A binder for this site on a bacterial molecular chaperone had to reconcile different kinds of chemistry. The site offered a strand edge with backbone groups available for hydrogen bonding, serines next to nonpolar side chains, and a helix with a greasy face and charged residues nearby. The structures and binding effects described here were all computed, and none is an experimental finding.

Target sequence: MDLLSKKILAELEHMQQAGRLLRNMSLARMLPMDSGGWQPPLDVYEGEDEFYIYCDLAGADRDSLSVIAEEHRVRISGRRQLPPRHAIVCVHQLEIELGPFNRVVSLPAAIDVDRVTSAYQQGMLIITMPKKQRKSKVNIRITPGE

Starting minibinder, 85 residues: GVRRYRLIKMIGGKEYTAVAEVPEDVVDDEEKTVLLVEQFLEQNPEVLNSIEFAVQAIRQIMATMGVRELSRESLQRIAEVIDNQ

The binder paired its first strand with target L65 through A69 and laid its third and fourth helices against the target's N-terminal helix. Each variant was made from the baseline, the best design up to that point, and compared with it.

T64V changed a threonine in the binder's third helix that hydrogen-bonded to target S66 and S77 and rested against I68 and R75. Computed binding went down sharply. Valine kept the packing but lost the hydrogen bonds. Since the two side chains are nearly the same size, the missing hydroxyl was the likely cause.

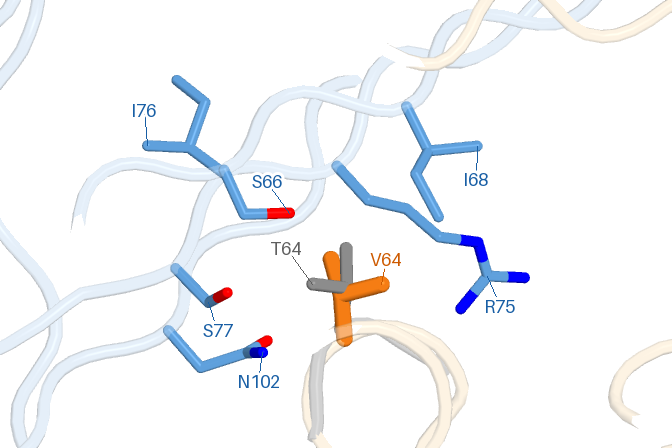
T64V near target S66 and S77, with the old side chain gray, the new one orange and target residues blue. Each close-up shows one of several predicted models, with close polar atoms joined by dashes; some don't hold up in repeat predictions, and the text doesn't count them.

L36V/R68Q altered a first-helix leucine touching target I68 and a loop arginine that lay against the like-charged target R23 and hydrogen-bonded to the M33 backbone. The variant ranked far lower. It could not be placed reliably on the target, leaving no contacts from which to judge either change.

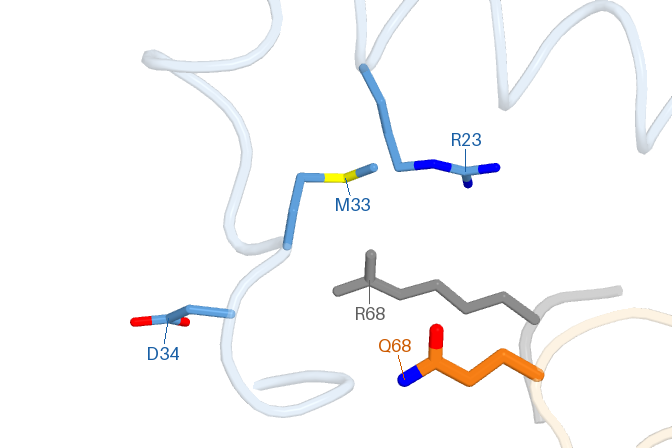
R68Q, overlaid on the earlier design's pose, near target R23, M33 and D34.

In G12A/Q60Y, the loop glycine only grazed target D63, while the third-helix glutamine touched target S64 and hydrogen-bonded to its backbone. Predicted binding was weaker. Alanine still grazed D63, and tyrosine met S64 without the hydrogen bond. That missing bond may have mattered, though replacing a flexible glycine could also have strained the loop.

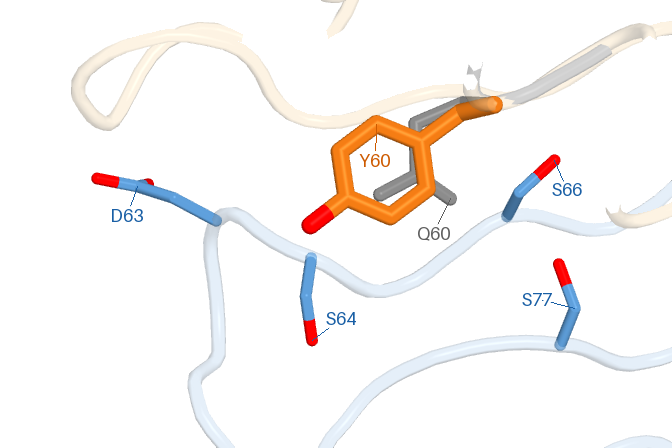
Q60Y beside target D63, S64 and S66.

R6K/L7I changed neighbors in the pairing strand. R6 paired with the backbone of target A69, touched V113 and V116, and hydrogen-bonded to the V116 backbone; L7 lay on target I68. The variant ranked higher and became the baseline. Lysine gave up the V116 packing but added a hydrogen bond to the target D114 backbone, isoleucine stayed on I68, and binder K9 lost its bond to target S66. Either lysine's new bond or isoleucine's preference for strands could have helped.

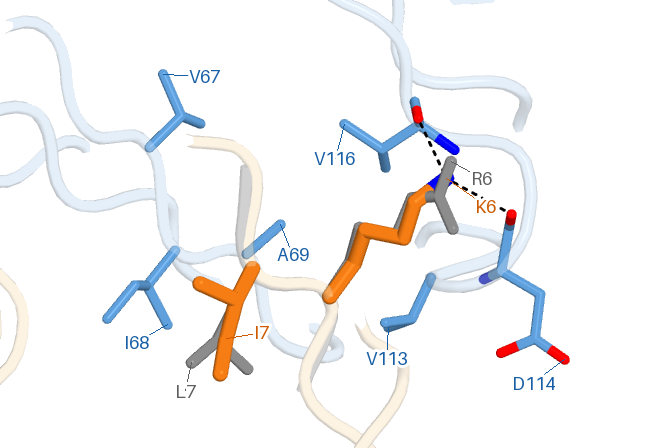
R6K/L7I with target I68, A69, V113, D114 and V116.

R4L/I61L replaced a first-strand arginine, salt-bridged to target D114, and a third-helix isoleucine at the fringe of target I68. The result was a large predicted loss. Binder L4 touched target V113, L61 made no lasting contact, and binder Y5 and L36 slipped off I68. Losing the charge pair and loosening the packing were both plausible causes.

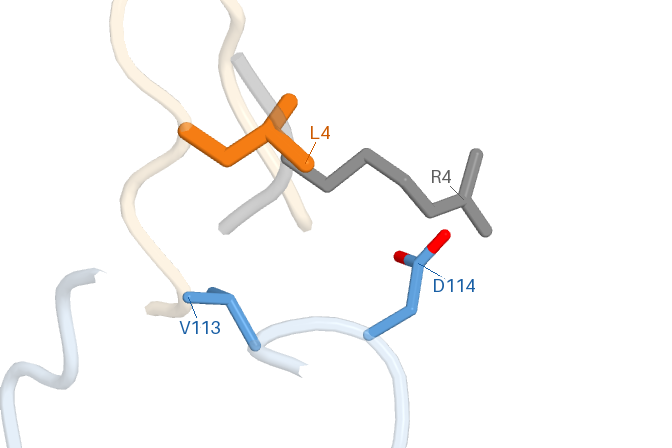
R4L beside target V113 and D114.

L48E/D83S changed a second-helix leucine that brushed target L4 and I8, and a fourth-helix aspartate that touched target M1 and the like-charged D2 and hydrogen-bonded to S5 and the D2 backbone. Computed binding fell steeply. Glutamate had no stable partner, while serine touched target L4 and kept the S5 bond but left M1 and D2. Any relief of repulsion may have been outweighed by those lost contacts or by placing a charge near a greasy patch.

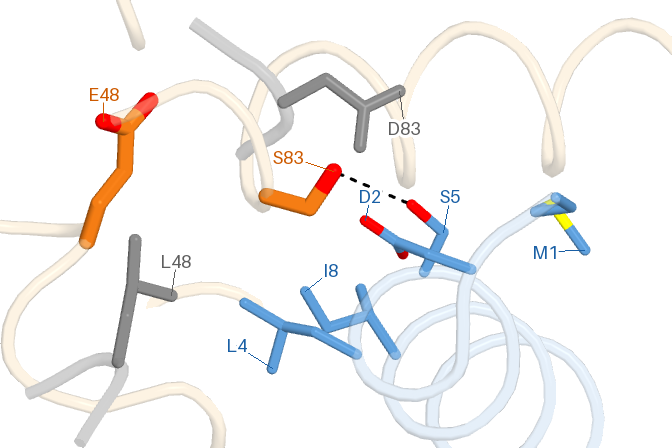
L48E/D83S near target M1, D2, L4, S5 and I8.

K9R/R59I involved a strand lysine resting on target S66 and a third-helix arginine lying across target L12 and M15. This variant ranked lower. Isoleucine kept the helix contacts, and the new arginine bonded to the backbone of target D63 and L65. However, binder M10 and G13 lost their own backbone bonds there, suggesting that the new bonds came at the expense of strand pairing.

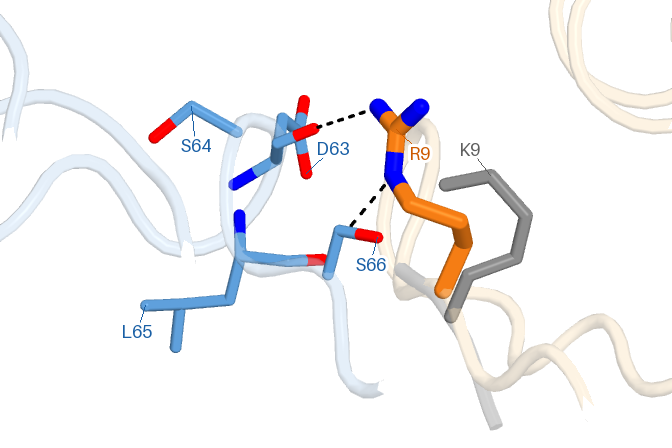
K9R beside target D63 through S66.

E15V/M65R changed a second-strand glutamate that skimmed target S118 and a third-helix methionine nestled against target I68 and R75. Predicted binding was much weaker. Neither new side chain held a lasting contact, and binder A63 lost its backbone bond to target N102. Arginine probably fitted poorly beside another arginine, although this pair could not separate the two changes.

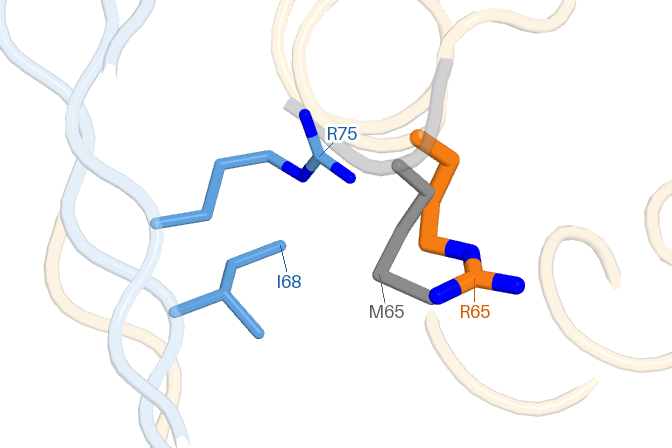
M65R near target I68 and R75.

Q60R replaced only the glutamine bonded to the backbone of target S64. The variant ranked far below the baseline. Arginine touched S64 but bonded to the target D63 backbone instead. Like tyrosine before it, it gave up the S64 bond, suggesting that glutamine's smaller, neutral side chain suited this spot.

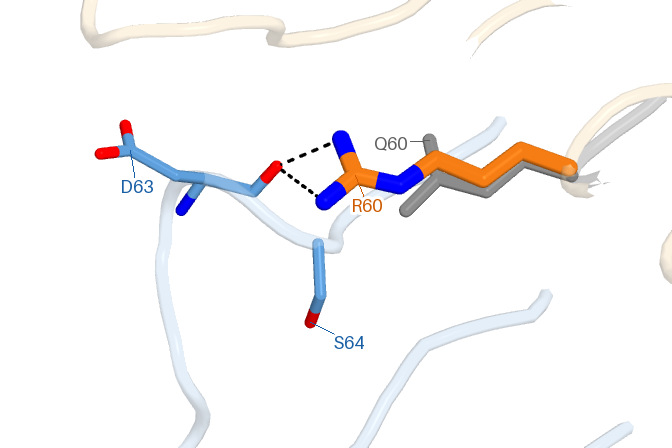
Q60R with target D63 and S64.

In I8Q/R59L, the strand isoleucine paired with the backbone of target V67 and leaned on V116 and T117, while R59 covered target L12 and M15. A large predicted loss followed. Glutamine kept the pairing but traded its packing for hydrogen bonds to target S118. Leucine retained the helix contacts, though binder V55 left M15. Polar bonds may have been poor compensation for nonpolar burial.

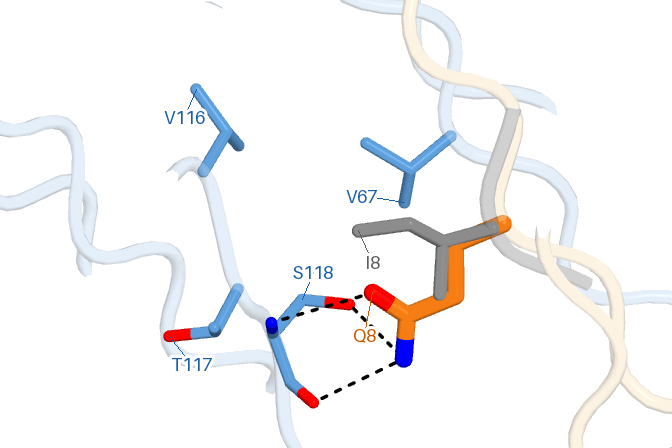
I8Q among target V67, V116, T117 and S118.

A63G/L70A shrank a third-helix residue and a loop residue whose backbones hydrogen-bonded to target N102 and Q16, respectively. Computed binding went far down. The Q16 bond survived, but glycine lost steady contact with the target. Glycine may have loosened the helix, and the smaller alanine may have weakened the binder's internal packing.

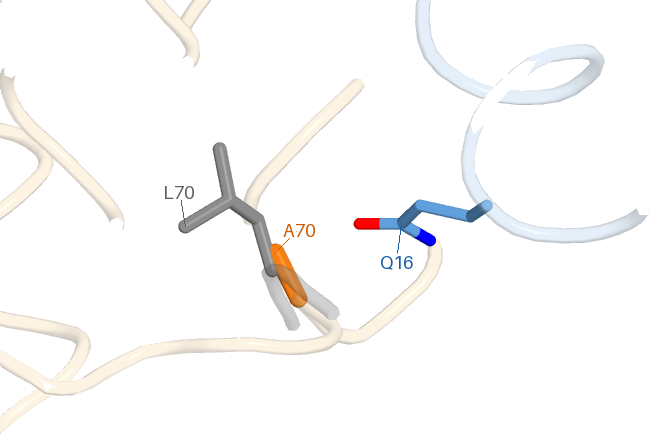
L70A near target Q16, with the old binder overlaid on the new pose.

K6W/R72H replaced the strand lysine bonded to the backbone of target D114 and V116, and a fourth-helix arginine salt-bridged to target E13. The variant ranked much lower. Tryptophan spread over target A69, V113, V116 and T117 without lysine's bonds, while binder I8 lost its hold on V116 and T117. Histidine made only a hydrogen bond to E13. Crowding and the lost charge pair could both have contributed.

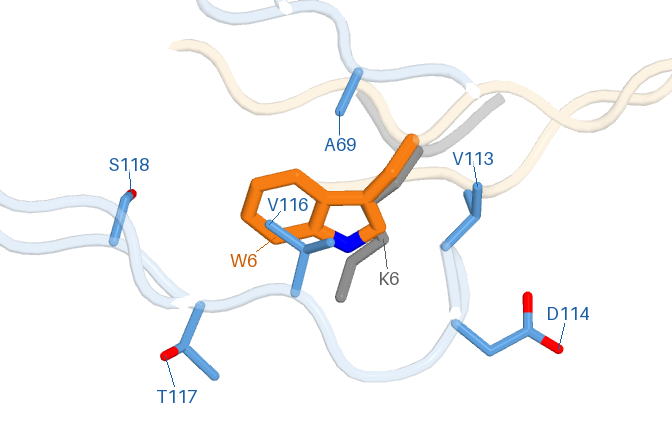
K6W amid target A69, V113, D114, V116 and T117.

T64V/R72K combined a change at the threonine bonded to target S66 and S77 with one at the arginine paired with target E13. Predicted binding was far weaker. Valine again lacked the serine bonds, and lysine did not hold E13. Because T64V had been costly alone, this said little about lysine.

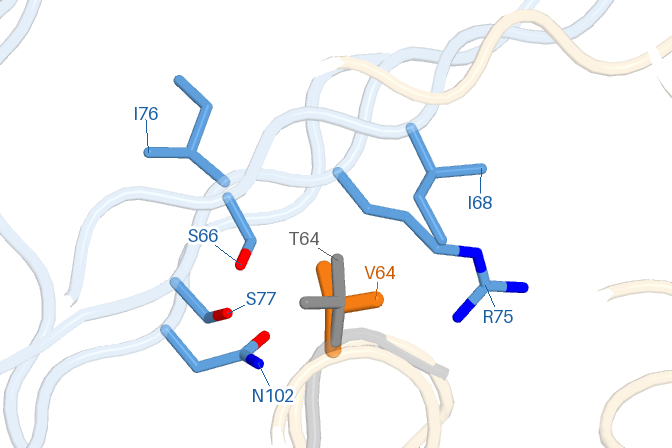
T64V with target S66, I68, R75 and S77.

I51E changed a third-helix isoleucine set against target L4, K7 and I8. It brought a large predicted loss. Glutamate touched L4 and K7 without forming a salt bridge, and both it and binder A54 lost contact with target I8. The site appeared to need nonpolar cover more than a countercharge for K7.

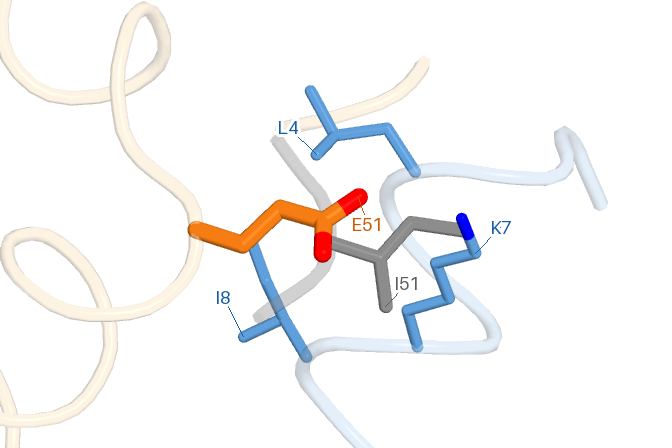
I51E near target L4, K7 and I8, with the old binder overlaid on the new pose.

Y5F/I51L altered that same isoleucine and a strand tyrosine lying on target I68 and E70. Computed binding dropped heavily. Phenylalanine only skimmed the target, leucine missed target L4, and binder A54 again left target I8. Side-chain shape may have mattered at position 51, but the loss could equally have come from removing the tyrosine hydroxyl.

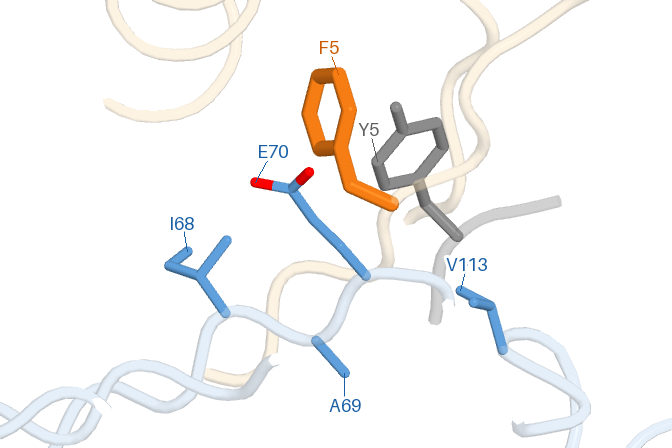
Y5F near target I68, A69, E70 and V113.

R68E reversed the charge of the loop arginine lying against target R23. Computed binding went up, and the change joined the baseline. Glutamate stayed against R23 and formed a salt bridge, so turning repulsion into attraction was the likely reason. The earlier glutamine here had come with L36V and was not a clean test of removing the charge.

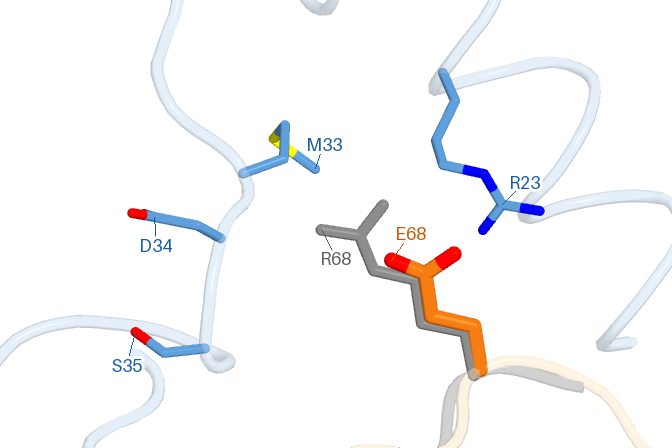
R68E near target R23, M33 and D34.

I58W/R59Y put aromatic rings in the third helix, where I58 touched target L12 and R59 touched L12 and M15. The variant ranked far lower. No trustworthy bound arrangement emerged, so crowding between the helices was only a guess.

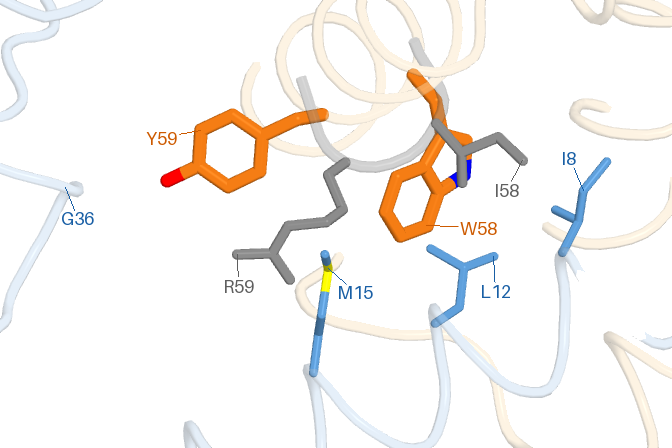
I58W/R59Y, overlaid on the earlier design's pose, near target I8, L12 and M15.

M65R, now alone, replaced the methionine against target I68 and R75. Predicted binding was weaker. Arginine still touched I68 but brought its positive charge close to R75, supporting the idea that repulsion made it a poor fit.

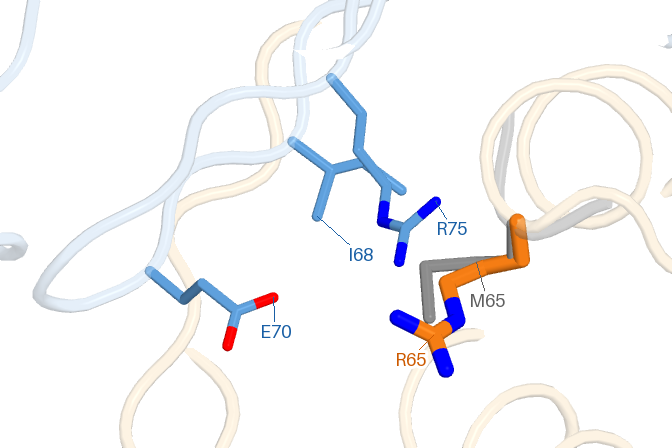
M65R beside target I68, E70 and R75.

K9N/V19L changed a strand lysine, by then only brushing target L65 and S66, and a second-strand valine touching target D114. The pair gave a predicted gain and was carried forward. Asparagine hydrogen-bonded to S66, leucine stayed on D114, and binder Q60 added a bond to the target L65 backbone, although binder Y5 left target I68. Unlike arginine, the short asparagine may have reached S66 without disturbing the pairing, but neither change was tested alone.

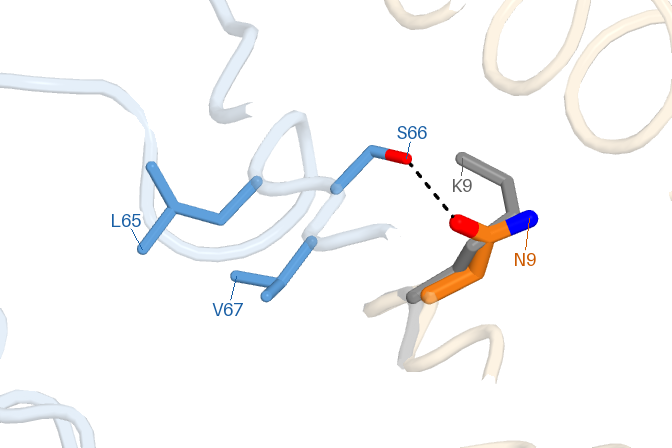
K9N beside target L65, S66 and V67.

The best design overall carried R6K/L7I/K9N/V19L/R68E. It ranked far higher than the starting design, with a confidently modelled interface.

Final sequence: GVRRYKIINMIGGKEYTALAEVPEDVVDDEEKTVLLVEQFLEQNPEVLNSIEFAVQAIRQIMATMGVEELSRESLQRIAEVIDNQ

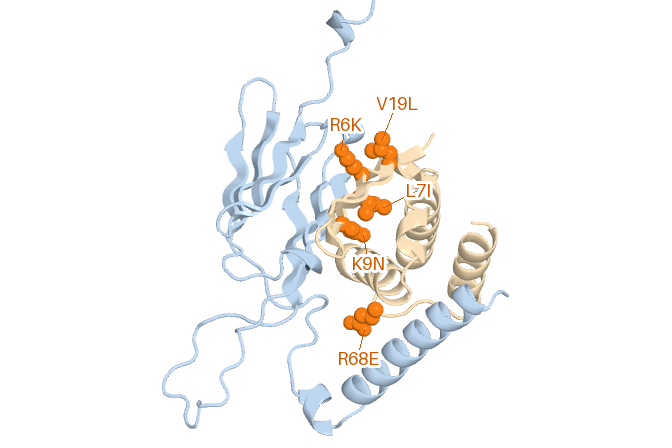
The final complex, with the target pale blue, the binder pale orange and side chains that differ from the start as orange spheres.

The predictions favored a binder that kept its strand paired with target L65, V67 and A69 and covered the target helix from L4 to M15 with aliphatic side chains. Single changes gave the clearest guidance: at binder position 64, a hydroxyl for target S66 and S77; at 60, glutamine for the S64 backbone; at 51, a nonpolar residue for L4 and I8; at 65, methionine over arginine beside R75; and at 68, an acid facing R23.

Paired changes pointed more tentatively to binder R4 for target D114, K6 for the nearby backbone, I7 and I8 for nonpolar packing, N9 for target S66, and R72 for target E13. The predictions argued against putting charges on the greasy helix face or next to the target's like-charged arginines, adding bulky rings at close-packed positions, and gaining new contacts at the cost of backbone pairing.